Designing a minibinder against a DUF4399 domain-containing protein

The target was a DUF4399 domain-containing protein from the FCB group of bacteria.

Target sequence: MKYLSIALLSLVIFSCSSPNKSAEQSTPVQDKTAIAEKPMADSAYVFFKHPADGATVPSPVYIEMGVSGMQIEPAGEVKEGFGHHHILINQANWPEGTVIPMSDSTFHYGKGQTDATLELEPGSYTLSLQFADGVHASYGEKMAASVTVTVE

Starting binder sequence: GDEGERRRRIREFNRRQREELTKAYAEMIAEFRRKLREAEGDEEELKRLREQRAALVKAYVKAGEKYPQQ

A model of the two together, with the target as the first chain:
């Protein structure tokens, strides 16, 4: 049933028509001067504690995920400087501001987990960490990191 | 074998359910973003919307657990 979650829909009711204020913030942004405006990447990043880049590993693959400059929090609220990990298979990052799906190649760790195991067939993979906010919206390339592994 | 076919059917069913859940979730999150922008400066409405969004996120996580990825 595609409309199974009646509770989900009942929480969205009642939009009061709000005054329509245009968001004027967009014009002179994030361009060639991003380097001068210390982007969050220098003060915040994600990294693999395991596996190492280039490793040959068995399945299930053990993964340990780290973050610096931001704090881990379970999914729920959007708070600046907080988020949680996702793992992407064969994709370097997820577009900033968009929801990371639950799929065969995108995995959610929305309880704030910092380790995971993945069953992968033998072969070569790019495994990527993607940090996202409390509603699973990606922080984009600046909060992503990748390793290449061979699974045997 | 029968075991492999059964696992494949369950995996495919779970995949389809997760796709539908993710699509519905993403649409609702986009709607919340619009409403939050429209409610700028209205702290009561912002609080209400954030609470509703948090409840949606919790429901999404719980619904996803019914259709595990592995």
């Amino acid at each position: 049933m595609k409309y199974l979650s009646i509770a989900l829909l009942s929480l969205v009711i009642f939009s009061c028509s709000s005054p329509n204020k245009s968001a004027e913030q967009s014009t002179p942004v994030q361009d060639k001067t991003a380097i001068a405006e210390k982007p969050m990447a220098d003060s915040a990043y994600v990294f693999f504690k395991h596996p190492a880049d280039g490793a040959t590993v068995p399945s299930p693959v053990y993964i340990e995920m780290g973050v610096s400059g931001m704090q881990i929090e379970p999914a729920g609220e959007v708070k600046e400087g907080f988020g949680h990990h996702h793992i992407l298979i064969n994709q370097a990052n997820w577009p900033e501001g968009t929801v990371i799906p639950m799929s065969d190649s995108t995995f959610h760790y929305g309880k704030g987990q910092t380790d995971a195991t993945l069953e992968l067939e033998p072969g070569s993979y790019t495994l990527s960490l993607q940090f996202a906010d409390g509603v699973h919206a990606s922080y984009g390339e600046k909060m992503a990191a990748s390793v290449t592994v061979t699974v045997e | 074998g029968d075991e492999g076919e059964r696992r494949r059917r369950i995996r495919e069913f779970n995949r389809r359910q997760r796709e539908e859940l993710t699509k519905a979730y993403a649409e609702m999150i986009a709607e919340f973003r619009r409403k939050l922008r429209e409610a700028e400066g209205d702290e009561e409405e912002l609080k209400r919307l954030r609470e509703q969004r948090a409840a949606l996120v919790k429901a999404y996580v719980k619904a996803g657990e019914k259709y595990p990825q592995q």

All structures and binding effects described here were predicted by computation, and none was measured.

Design 1. Y60I ranked level with the starting binder. Tyr60, in the binder's second helix, had rested against target Met102 and His136, whereas isoleucine met target Leu9. The binder moved and made new contacts, including a hydrogen bond from its Gln69 to the target's His108 backbone. These may have offset the loss of the aromatic ring. The starting binder remained the working design.

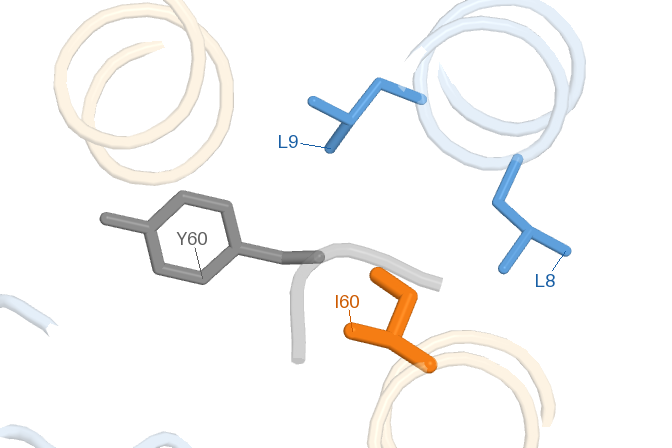
Y60I near target Leu8 and Leu9, with the old side chain gray, the new one orange and target residues blue. Dashes in these pictures mark polar contacts in a single prediction; some don't hold up in repeat predictions, and the text doesn't count them.

Design 2. R18H/R33I was predicted to bind far worse. In the first helix, His18 kept the contact with target Met102 but lacked arginine's salt bridge to Asp104. Ile33 touched target Thr98 but gave up a hydrogen bond to the Gly97 backbone. As the binder resettled, its Thr22 also lost a hydrogen bond and its Glu65 a salt bridge. Losing these polar links probably mattered, although neither edit could be blamed alone. Both were dropped.

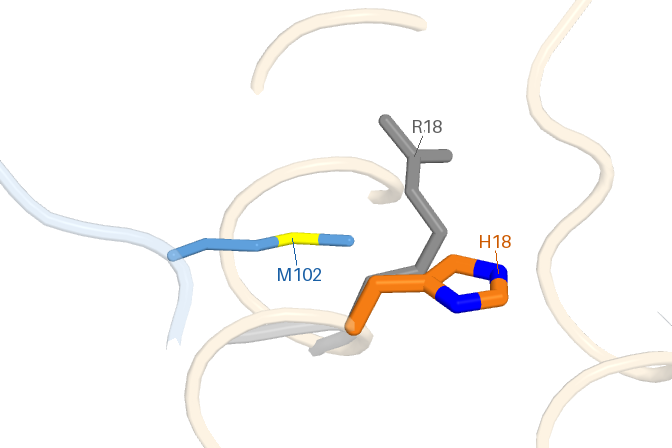
R18H beside target Met102.

Design 3. V57T was predicted to strengthen binding. Val57, in the second helix, had lain against target Ala75, Gly76 and Val135. Threonine kept Ala75 and Gly76, and a shift in position brought binder Arg15 against target Asp104. Threonine is about the size of valine but carries a hydroxyl, which may suit the exposed backbone of a loop, though no new hydrogen bond appeared there. This became the working design.

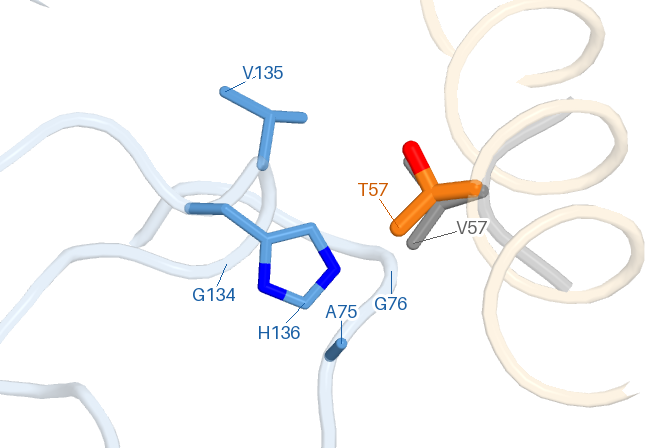
V57T among target Ala75, Gly76, Gly134, Val135 and His136.

Design 4. Q69P ranked lower than the working design. Gln69, in the binder's tail, had hydrogen-bonded to the backbone of target Ser103 and Thr106 while leaning on Phe107. Proline only grazed this region, and binder Arg15 and Gln70 each lost a contact. Proline cannot donate hydrogen bonds and restricts the backbone, either of which could have loosened the tail. Gln69 was retained.

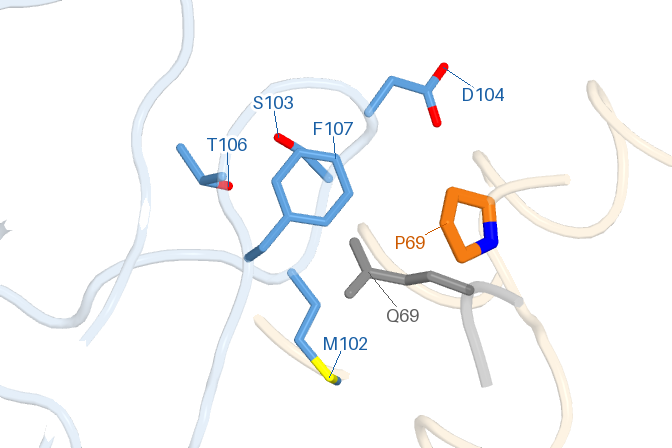
Q69P with target Met102, Ser103, Asp104, Thr106 and Phe107.

Design 5. E44N left predicted binding essentially unchanged. Glu44, in the second helix, had only brushed target Glu24, and asparagine found no lasting partner. A small rearrangement also parted binder Met28 from target Ile13. The charge at this peripheral position seemed to matter little, and the edit was not kept.

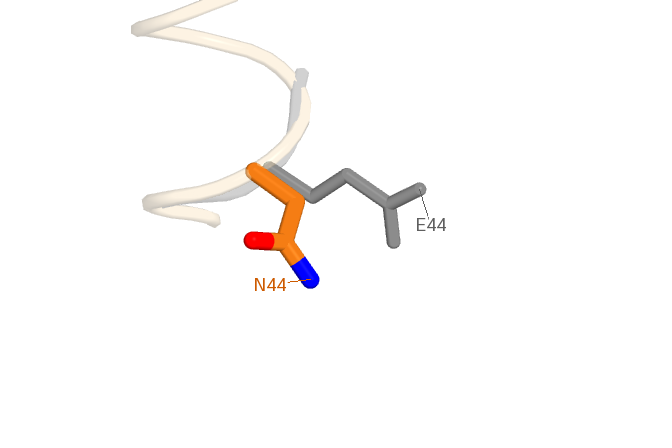
E44N, with no target residue near enough to be drawn.

Design 6. F32L/T57R was expected to be a much weaker binder. Phe32, in the first helix, had touched target Cys16, and Thr57 had fitted against Ala75 and Gly76. The variant could not be placed reliably on the target, so its contacts were unknown. A long, charged arginine plausibly crowded a site that had accepted valine and threonine, but removing the ring at position 32 could also have contributed. Neither edit was carried forward.

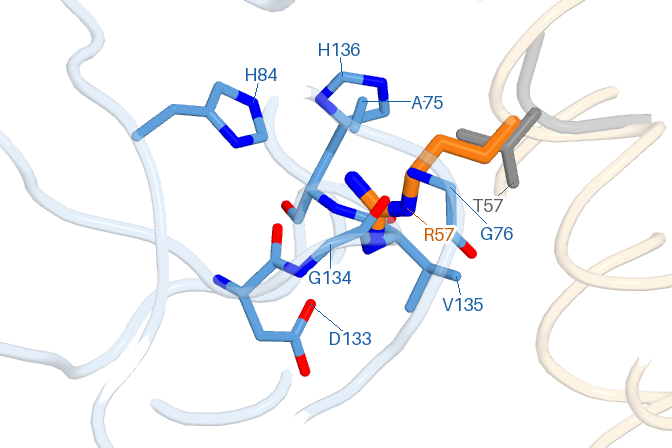
T57R overlaid on the earlier complex, near target Ala75, Gly76, Val135 and His136.

Design 7. R15Y was predicted to weaken binding. Arg15, in the first helix, had lain against target Asp104, while tyrosine met neighbouring Ser103 in a somewhat altered arrangement. A positive side chain probably suited the acidic neighbourhood better than a neutral ring, even without a defined salt bridge. The arginine stayed.

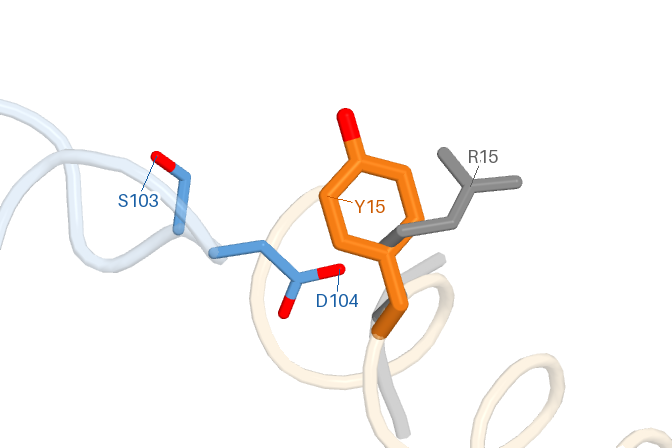
R15Y beside target Ser103 and Asp104.

Design 8. With R48K, the binder ranked about the same. Neither side chain at this second-helix position engaged the target consistently, although the binder's placement changed a little. The swap preserved both the positive charge and a long, flexible chain, which fitted the neutral result. The working design kept Arg48.

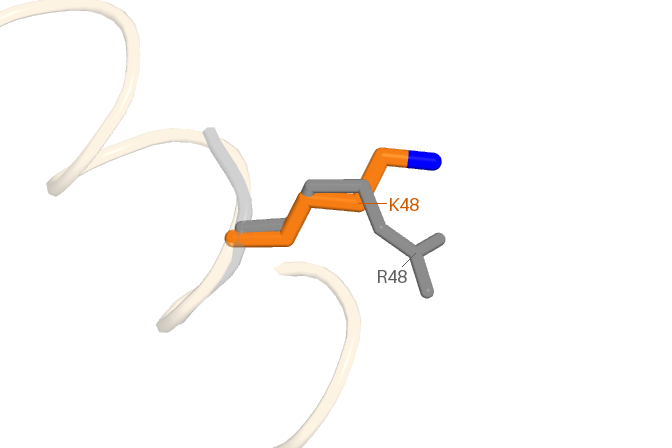
R48K, with no target residue within drawing range.

Design 9. A24M made no clear difference to predicted binding. Ala24, in the first helix, had scarcely reached target Leu9, whereas the longer methionine settled against both Ile6 and Leu9. The chemistry was well matched, but extra hydrophobic contact with the target's N-terminal helix brought no evident benefit. The edit was set aside.

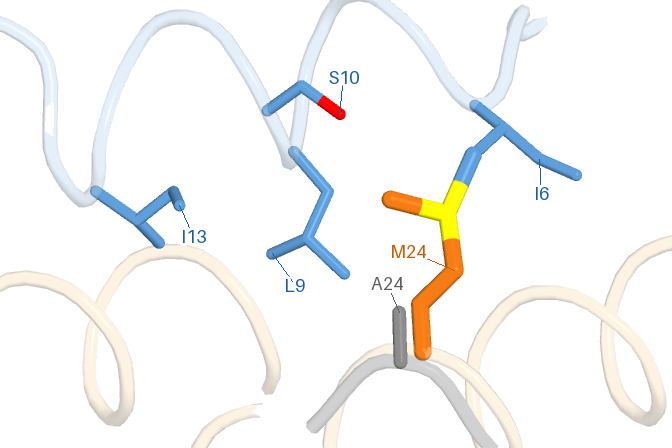
A24M facing target Ile6, Leu9, Ser10 and Ile13.

Design 10. R48M/Q70D ranked far lower. Position 48 remained without a regular partner. At the binder's C-terminus, Gln70 had contacted target Phe107 and Glu119 and hydrogen-bonded to the Glu119 backbone. Aspartate lost these interactions and put a negative charge close to that glutamate. Repulsion was the likeliest explanation, although the edits were not tested separately. Both were discarded.

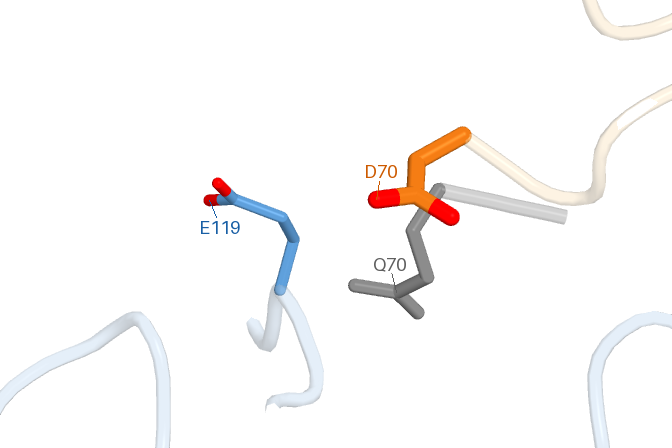
Q70D near target Glu119.

Design 11. E45N was predicted to bind about as well as the working design. Neither glutamate nor asparagine at this second-helix position held a contact with the target. As at position 44, removing a negative charge away from the main interface appeared to have little consequence. Glu45 was retained.

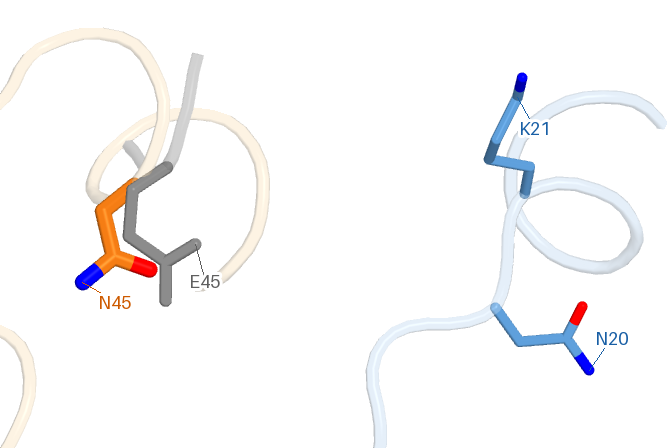
E45N with target Asn20 and Lys21.

Design 12. E44V/V61I was predicted to bind worse. Both edits lay in the second helix. Val44 lost the faint contact with target Glu24, and Ile61, like valine before it, only skimmed target Ala75 and His136. Elsewhere, binder Leu21 left target Leu9, and binder Gln70 no longer rested against Glu119. The contacts at the edited positions did not explain the decline, and neither edit was adopted.

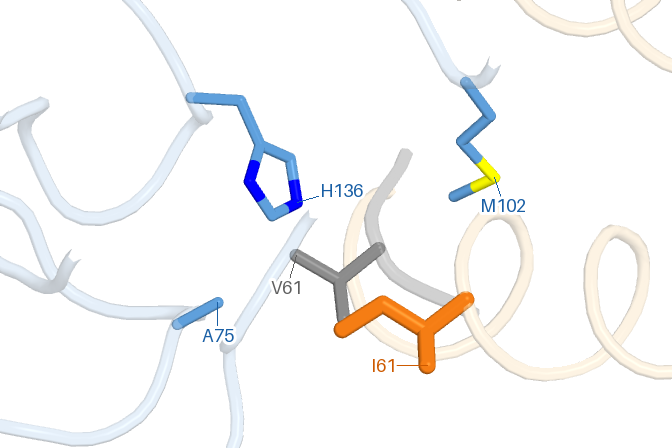
V61I near target Ala75, Met102 and His136.

Design 13. E20I/L56N ranked higher. In the first helix, Glu20 had lacked a stable partner, and isoleucine now met target Leu9. In the second, Leu56 had touched target Leu9 and Val12, and asparagine kept only Val12. The binder also adjusted, bringing its Ala24 against target Leu9 and its Lys58 against Gly76 while its Met28 left Ile13. Redistributing hydrophobic contact around Leu9 may have helped, but the gain belonged to the pair. Both edits entered the working design.

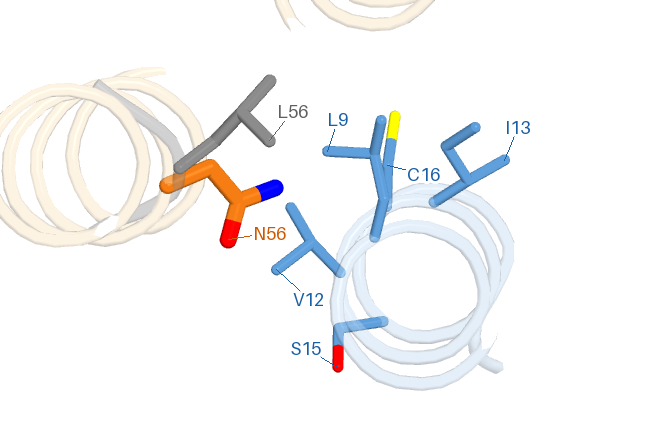
L56N with target Leu9, Val12, Ile13, Ser15 and Cys16.

Design 14. T22K was predicted to weaken binding sharply. Thr22, in the first helix, had sat against target Pro101 and hydrogen-bonded to the Met102 backbone. Lysine held neither contact, and the binder took up a different position on the target. A long, charged side chain probably could not fit this close approach to the backbone. The edit was rejected.

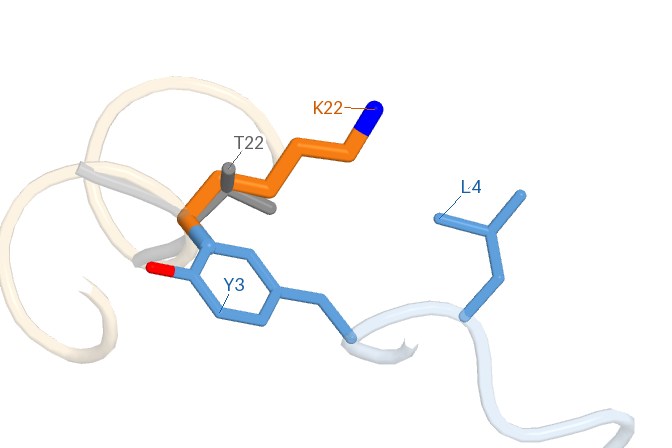
T22K near target Tyr3 and Leu4, with the old binder overlaid on the new complex.

Design 15. T22N was expected to be a stronger binder. Asparagine preserved threonine's contact with target Pro101 and its hydrogen bond to the Met102 backbone, and it also nestled against Met102. Binder Lys35 reached target Cys16, while binder Arg15, Ala24 and Met28 lost contacts. A compact, neutral amide apparently filled the site better while still supplying a hydrogen bond donor. This became the working design.

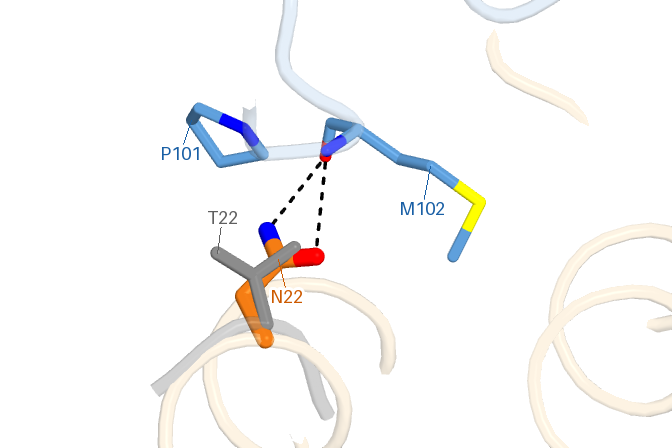
T22N beside target Pro101 and Met102.

Design 16. K35L/A54V ranked on a par with the working design. In the first helix, leucine lost Lys35's contact with target Cys16. In the second, valine kept Ala54's contact with target Gly76 and extended to Glu77. The loss and gain may have cancelled, or both may have been minor. Neither edit was kept.

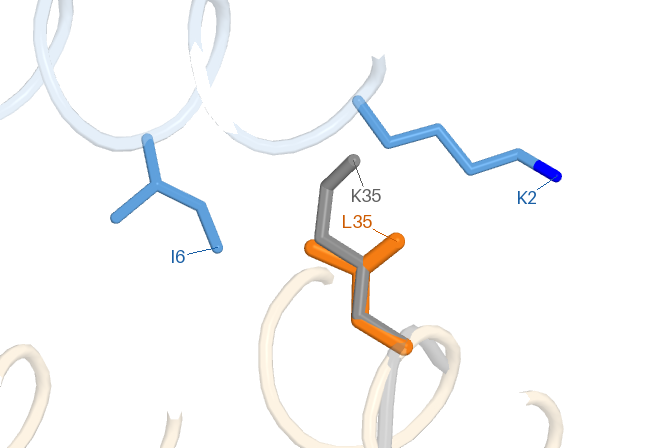
K35L with target Lys2 and Ile6.

The best binder overall was design 15, carrying E20I/T22N/L56N/V57T. It ranked far higher than the starting binder, and its interface was predicted with confidence.

Final binder sequence: GDEGERRRRIREFNRRQREILNKAYAEMIAEFRRKLREAEGDEEELKRLREQRAANTKAYVKAGEKYPQQ

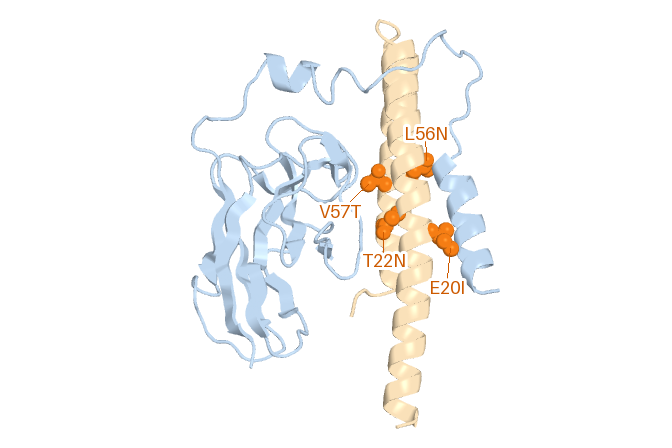
The final complex, with the target pale blue, the binder pale orange and the side chains that differ from the start as orange spheres.

The predictions favored a binder that gripped the target's stretch from Gly97 to Phe107 through polar links, many of them to backbone. Binder position 22 did best with a short, neutral hydrogen bond donor, asparagine ahead of threonine. Arg18 paired with target Asp104 and Arg33 bonded to Gly97, though these were tested only together, and arginine was preferred to tyrosine at position 15. In the tail, glutamines at 69 and 70 bonded to the backbone of target Ser103, Thr106 and Glu119, while binder Glu65 paired with target Lys111.

Beside these links, binder Tyr25 and Ile29 covered target Val99 and Val135, although neither was edited. Position 57 favored a small side chain against target Ala75 and Gly76, threonine ahead of valine. Contacts with the target's N-terminal region were a less dependable guide, since they changed from design to design. Even Ile20 and Asn56, beneficial as a pair, were not among the main contacts of the final model.

The predictions argued against lysine at binder position 22 and proline at 69. Less certainly, because they came from paired edits, they also argued against a bulky, charged residue at 57, an acidic residue at 70 and the loss of the arginines at 18 and 33.